# Reshaping a minibinder against thioredoxin

Our target is thioredoxin: MSANVKIITDANFEEEVLNSGKPVLIDFWAEWCGPCRAFAPVFEEVAGNTDKITFGKMNVDENPEAPSKYGVRGIPTMILFKNGQVEAVKMGALSKSQLSAFVDSNV

We start from this minibinder: DEEEIREEVKELVKELRRYFIISYRPSESDPNRFFLFVEYRDGRAIVFFDLTLEELLEVLREIREELEQ

Folding the sequences together gives this model.
Amino acid sequence: MSANVKIITDANFEEEVLNSGKPVLIDFWAEWCGPCRAFAPVFEEVAGNTDKITFGKMNVDENPEAPSKYGVRGIPTMILFKNGQVEAVKMGALSKSQLSAFVDSNV
Amino acid sequence: DEEEIREEVKELVKELRRYFIISYRPSESDPNRFFLFVEYRDGRAIVFFDLTLEELLEVLREIREELEQ
């Protein structure tokens, strides 16, 4: 896990996501998920290129509450939160250019 | 009824294989729960997990609806 990416859990979700002063993009993932593992370095690279939003990862096996609440049925899925509200949802592993474009269009 | 849902799932997966790399299987820990793997033509891949049979059908129908966009 890159130092530029926060670990989001059910325990810290309110403080780190809902009460954040910046938009938060969360990558929902699991260890058994091949596409998630292939996407991780892309997510970390893009996270290193900007400080305008917070990048976080949330393991769905260890943290069942937020995935259930926000309807995450497939992974990887990214949810962008702004001011405690869901702003955008992107399902599936993205390329670097796709992820960069998504981030740029929402900052 | 469950058997009708299973038949519809099979037919829908058969239809969707024309457009996606797509497969499903029961979970090893709970045979009443399913994984569904989908790879879109642009290379984007996603694994749906912990689906009931009814949820599996629902997700498949949603994927088919995406073809109409």
């Amino acid at each position: 896990m890159s130092a530029n990416v926060k670990i989001i859990t059910d325990a810290n979700f309110e403080e780190e996501v809902l009460n954040s002063g910046k938009p938060v993009l969360i990558d929902f993932w699991a260890e058994w998920c091949g596409p998630c593992r292939a996407f991780a370095p892309v997510f970390e690279e893009v996270a290193g290129n900007t400080d305008k939003i917070t990048f976080g990862k949330m393991n769905v096996d260890e943290n069942p509450e937020a995935p259930s609440k926000y309807g995450v049925r497939g992974i990887p899925t990214m949810i962008l939160f702004k001011n405690g509200q869901v702003e955008a949802v992107k399902m599936g592993a993205l390329s670097k250019s796709q992820l960069s474009a998504f981030v740029d269009s929402n900052v | 009824d469950e058997e009708e849902i299973r038949e519809e799932v099979k037919e829908l997966v058969k239809e969707l294989r024309r457009y996606f790399i797509i497969s499903y299987r029961p979970s090893e820990s709970d045979p009443n729960r399913f994984f569904l793997f989908v790879e879109y033509r642009d290379g984007r891949a996603i694994v749906f997990f912990d689906l009931t049979l009814e949820e599996l059908l629902e997700v498949l129908r949603e994927i088919r609806e995406e073809l109409e966009q």

Every structure and binding effect here is predicted by computation, and none is measured in a laboratory.

## V47L/L51V/E58W/E62F

We begin with four swaps. Binder V47 rests against target W32 and P35 and pairs its backbone with I75. L51 grazes target R73, with which E58 and E62 form salt bridges.

The variant shows sharply reduced predicted binding, so the starting design remains our template, the best so far. No reliable bound arrangement emerges, leaving no contacts to explain the loss.

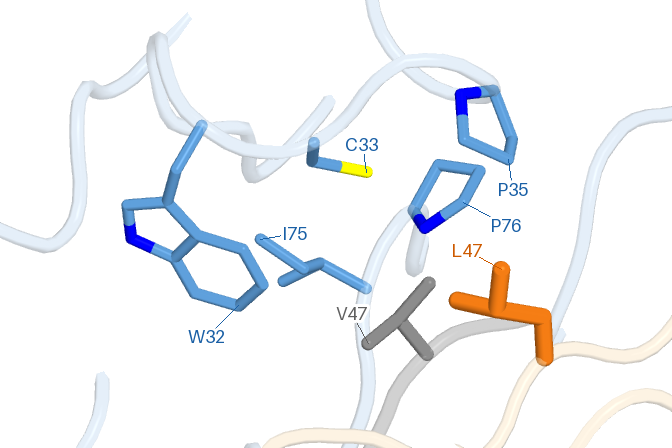
V47L near target W32, P35 and I75, with the old side chain gray, the new one orange and target residues blue. Only one of the repeated predictions is pictured each time, with dashes for its possible hydrogen bonds; a bond that most other predictions lack is treated as absent in the text.

## R61L

R61, on the binder's second helix, has no lasting contact with thioredoxin.

Swapped into the template, R61L hardly alters modelled binding, and we leave it behind. The leucine makes no steady contact either. Notice that both salt bridges to target R73 vanish, suggesting that they contribute little.

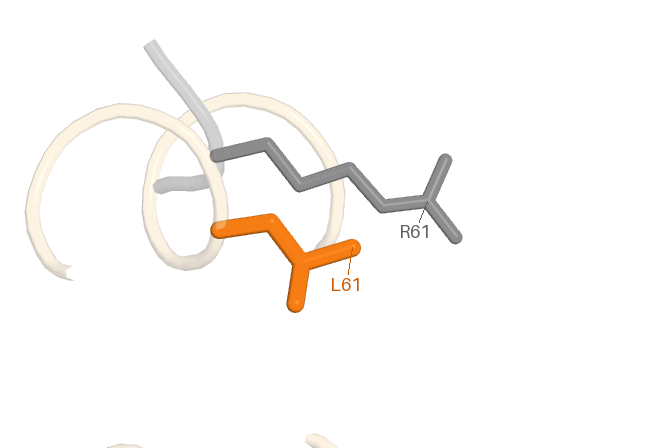
R61L, with no target residue close enough to draw.

## F49D/V59Y

Binder loop residue F49 nestles among target W32, V60, R73, G74 and I75, and bonds backbone to backbone with R73. V59, on the second helix, only brushes that arginine.

Predicted affinity is far lower, and the template stands. D49 retains only target W32, while Y59 leans on R73, whose salt bridges give way to one from binder E55. A small, charged aspartate probably suits this largely nonpolar patch poorly.

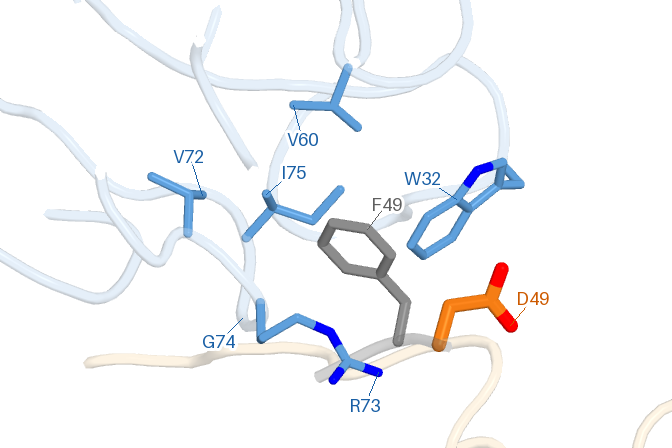
F49D among target W32, V60, R73 and I75.

## F35Y/L51W

F35, on the binder's second strand, lies against target W32, while loop residue L51 skims target R73.

We'd expect much weaker binding, so we keep neither swap. Y35 still meets W32, and W51 presses against R73 and hydrogen-bonds to its backbone. But R73 changes partners, losing binder F48 and ending up near the positively charged binder R33. That rearrangement may outweigh the added bonds.

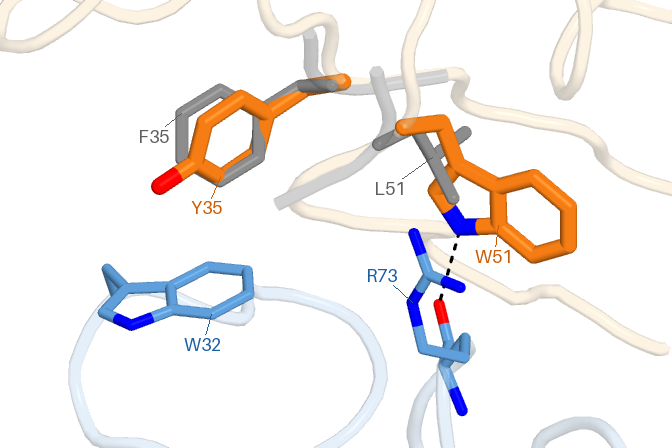
F35Y/L51W beside target W32 and R73.

## R44I/V47I/F49Y/L60V

On the binder's third strand, R44 hydrogen-bonds to the backbone of target M91 and touches G92 and L94. V47 and F49 both meet target W32, and L60 has no regular partner.

Under these swaps, the modelled interface becomes neither stronger nor weaker, and the template stays. I44 keeps only target G92, I47 adds C33, and Y49 preserves most of the phenylalanine's contacts. Conservative changes at 47 and 49 seem tolerated, though gains and losses could cancel.

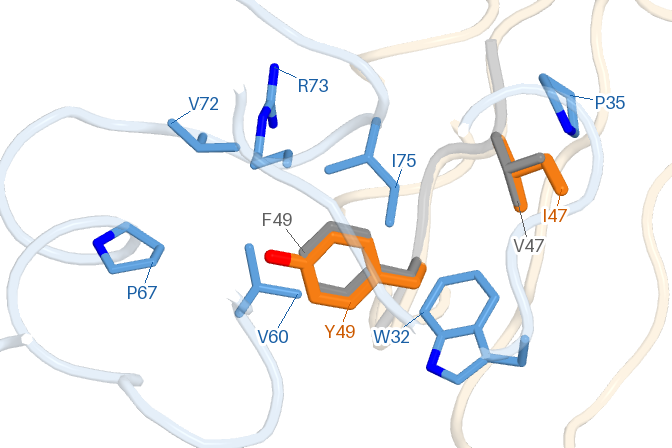
V47I/F49Y with target W32, P35, V60, R73 and I75.

## F37Y/F49Y

Here two binder rings each gain a hydroxyl. F37, on the second strand, scarcely reaches target P35, while F49 occupies the patch around target W32 and I75.

The variant shows improved predicted binding and becomes our template. Y37 now settles against P35 and Y49 keeps the old ring's contacts, although binder E58 loses its salt bridge. Aromatic rings pair well with proline, so Y37 plausibly helps, but we cannot separate the two swaps.

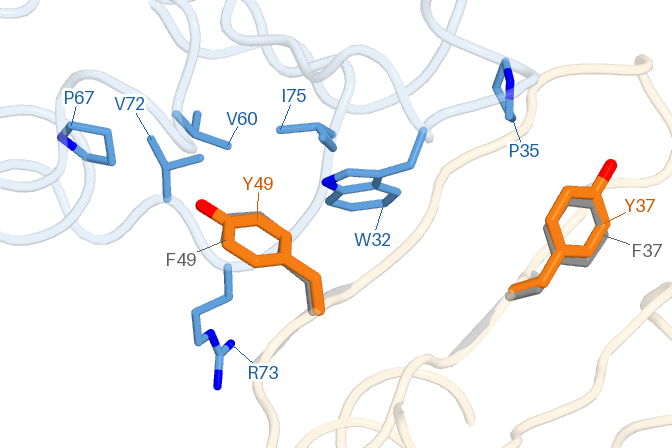
F37Y/F49Y with target W32, P35, V60, R73 and I75.

## V47L/F48R/Y49R/E62Y

Binder V47 and Y49 make backbone bonds to target I75 and R73, and F48 lies over R73 and G74. E62 has no steady contact at this point.

Put into the template, these changes severely impair computed binding, and we discard them. The binder sits differently: L47 touches only target W32, R49 forms a salt bridge with D61, and R48 and Y62 find no stable partner. Trading two rings for charges probably helps dislodge the strand.

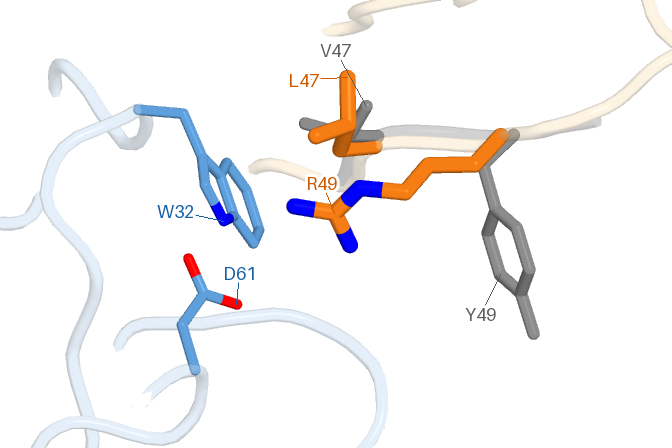
V47L/Y49R near target W32 and D61, with the old binder laid onto the new pose.

## E28K/V38L/R44I/I46V

Binder E28 and V38 make no sustained target contact. R44 bonds to the backbone of target M91, and I46 sits against G74, I75, M91 and G92.

Predicted affinity is higher, so all four swaps enter the template. I44 touches G92 without the hydrogen bond, V46 gives up G92, and binder F48 now reaches M91. Compact, beta-branched residues favor strands and may seat this one better, though no single swap can take the credit.

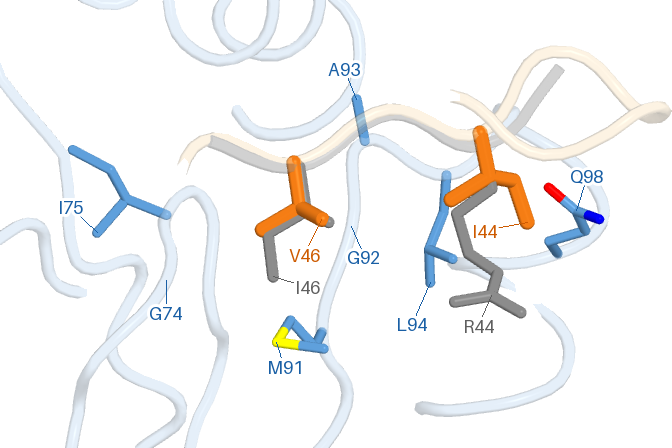
R44I/I46V alongside target G74, I75, M91 and G92.

## S29E/D50N

S29 and D50 sit in binder loops, neither engaging the target consistently.

We'd expect binding on par with the template's, which we retain. The new residues find no partners either, which probably explains why the charge changes matter so little.

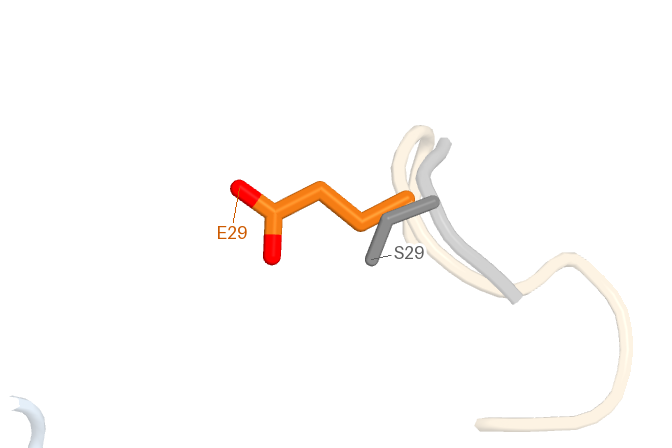
S29E, with no target residue near enough to show.

## F35P/V46P/Y49F/E62D

Binder F35 and Y49 both touch target W32, V46 meets G74, I75 and M91, and E62 pairs with R73 in this template.

Under these swaps, the predicted interface becomes far weaker, and we drop them. The binder cannot be placed with confidence. The prolines are natural suspects, since proline lacks a backbone NH and tends to disrupt strands.

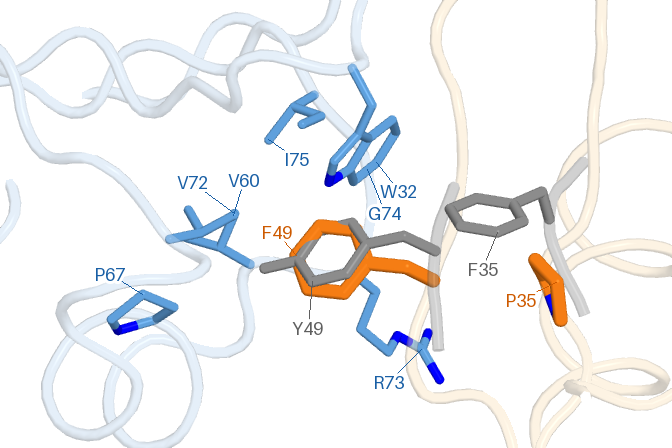
F35P/Y49F with target W32, V60, R73 and I75.

## Y37F/E62K

Binder Y37 rests on target P35, and E62 forms a salt bridge with target R73.

The variant shows reduced predicted binding, so the template holds. F37 only grazes the proline, and K62 has no steady contact. This fits a useful role for the tyrosine, although the charge reversal could also contribute.

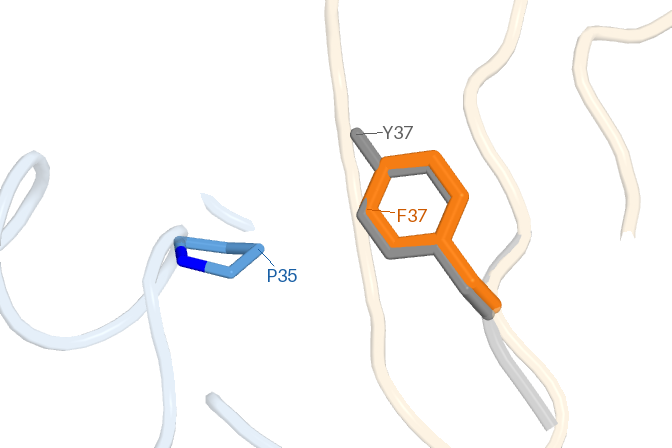
Y37F beside target P35.

## A45F/V46L

On the binder's third strand, A45 touches target P35 and pairs its backbone with A93. Its neighbor V46 faces target G74, I75 and M91.

Introduced together, the swaps greatly impair modelled binding, and neither is kept. We get no trustworthy complex to inspect, but a phenylalanine may be too bulky where the backbones approach so closely.

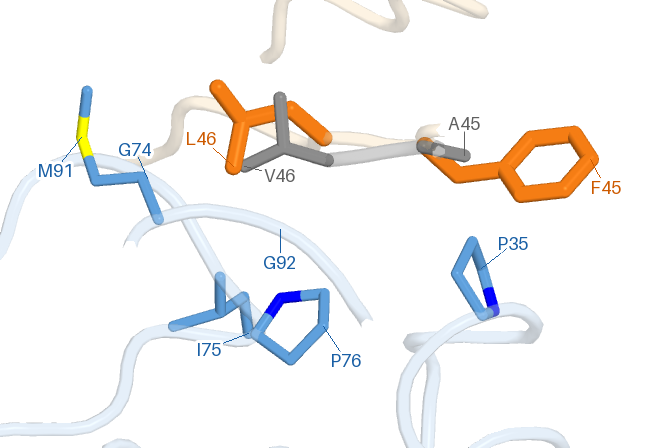
A45F/V46L near target P35, G74, I75 and M91.

## S27N

S27 is a binder loop residue without a regular target partner.

Computed affinity is similar, and we stay with serine. Asparagine also makes no lasting contact, so this polar exchange probably leaves the interface alone.

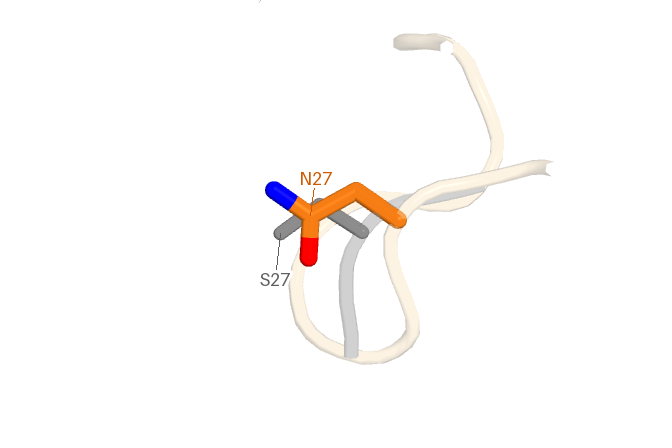
S27N, with no target residue within drawing range.

## F48D/E62D

Binder F48 covers target R73, G74 and M91, while E62 pairs with the charge of R73.

We'd expect binding far weaker than the template's, so we reject the pair. No dependable pose results. An acid near arginine may sound attractive, but it probably cannot replace the ring's broad nonpolar surface.

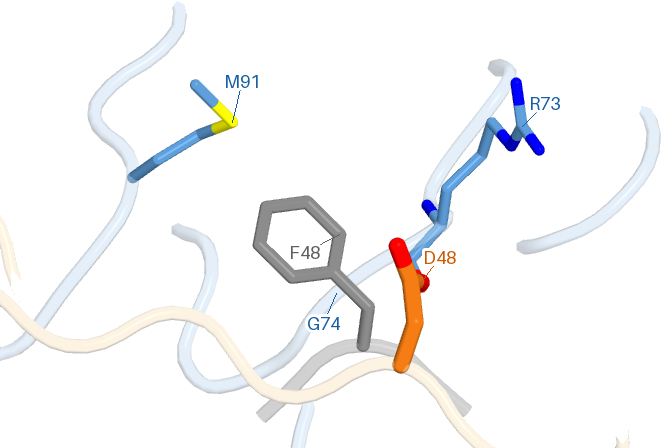
F48D with target R73, G74 and M91.

## F35L/I44L/V46I/V47Y

All four lie on binder strands. F35 touches target W32, I44 meets G92, V46 contacts G74, I75 and M91, and V47 sits against W32 and P35.

Under these swaps, the computed interface becomes weaker, and the template is unchanged. All four still touch the target, with Y47 adding C33. However, binder Y37 leaves P35, and A45 loses its backbone bond to target A93. The larger Y47 may be pushing its neighbors away.

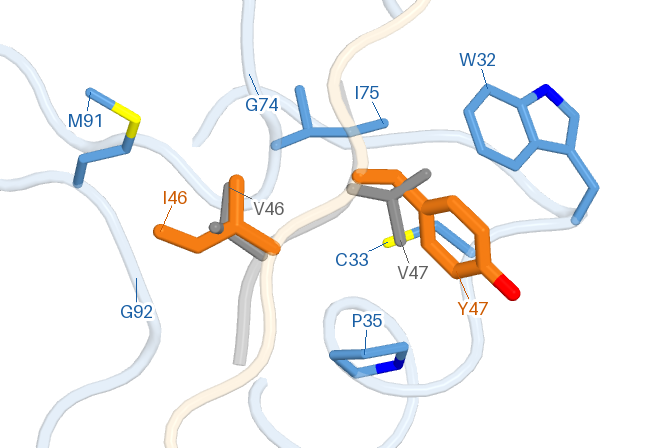
V46I/V47Y among target W32, C33, P35, G74 and M91.

## I44V

Binder I44 touches target G92, and this step trims it by one carbon.

The variant shows improved predicted binding and takes over as template. V44 reaches target L94 as well as G92, and binder D42 gains a hydrogen bond to target Q98. The smaller side chain probably lets this end of the strand settle closer.

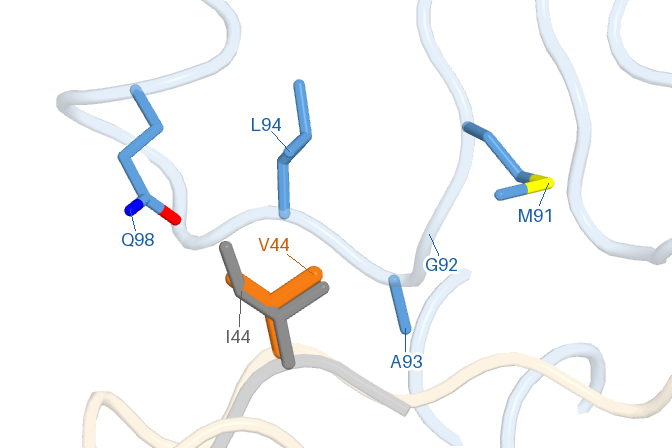
I44V near target G92, L94 and Q98.

## R6E/R18K

Both arginines sit on the binder's first helix, with no persistent target contact.

Swapped in, R6E/R18K leaves predicted binding about the same, and we keep the template. Neither replacement engages thioredoxin, which likely explains the result.

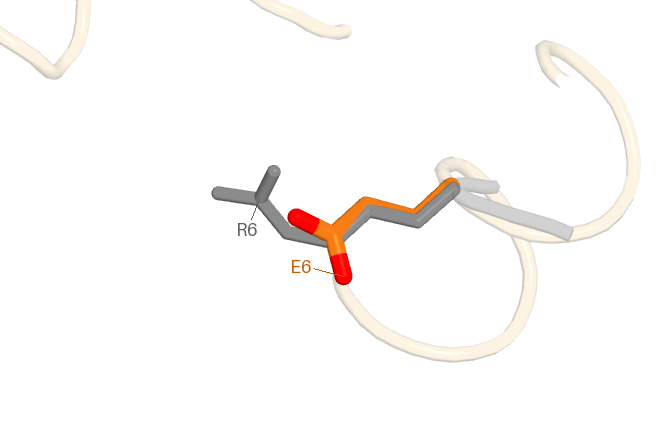
R6E, with no target residue close enough to appear.

## What thioredoxin wants from a binder

Our best design carries E28K/F37Y/V38L/R44V/I46V/F49Y and is predicted to bind far better than the start: DEEEIREEVKELVKELRRYFIISYRPSKSDPNRFFLYLEYRDGVAVVFYDLTLEELLEVLREIREELEQ

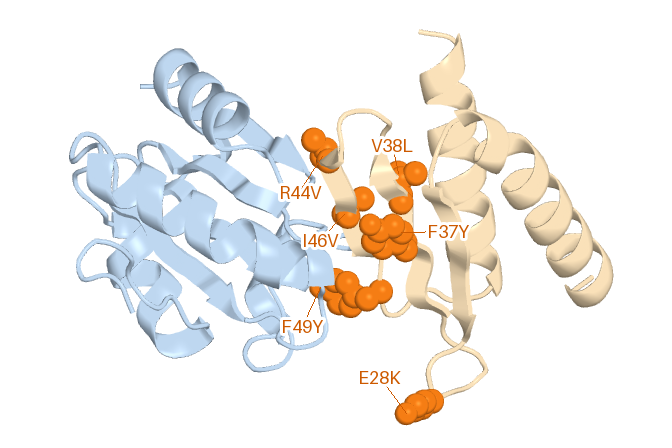
The final complex, with the target pale blue, the binder pale orange and side chains that differ from the start as orange spheres.

The predictions favor a binder strand and adjoining loop held by backbone hydrogen bonds, from A45, V47 and Y49 to target A93, I75 and R73 respectively. Along that strand they favor compact nonpolar side chains: alanine at 45 and valine at 44, 46 and 47. Only the gain from valine over isoleucine at 44 is shown in isolation.

Around the strand, they favor aromatic rings: binder F35 on target W32, Y37 on P35, F48 across R73, G74 and M91, and tyrosine or phenylalanine at 49 beside W32, V60 and I75. Salt bridges to target R73 appear dispensable, and steps confined to noncontacting positions change little.

The predictions argue against charges at binder 48 and 49, prolines in the strands, and much bulkier residues at 45, 47 or 51, although each of those warnings rests on swaps made in combination.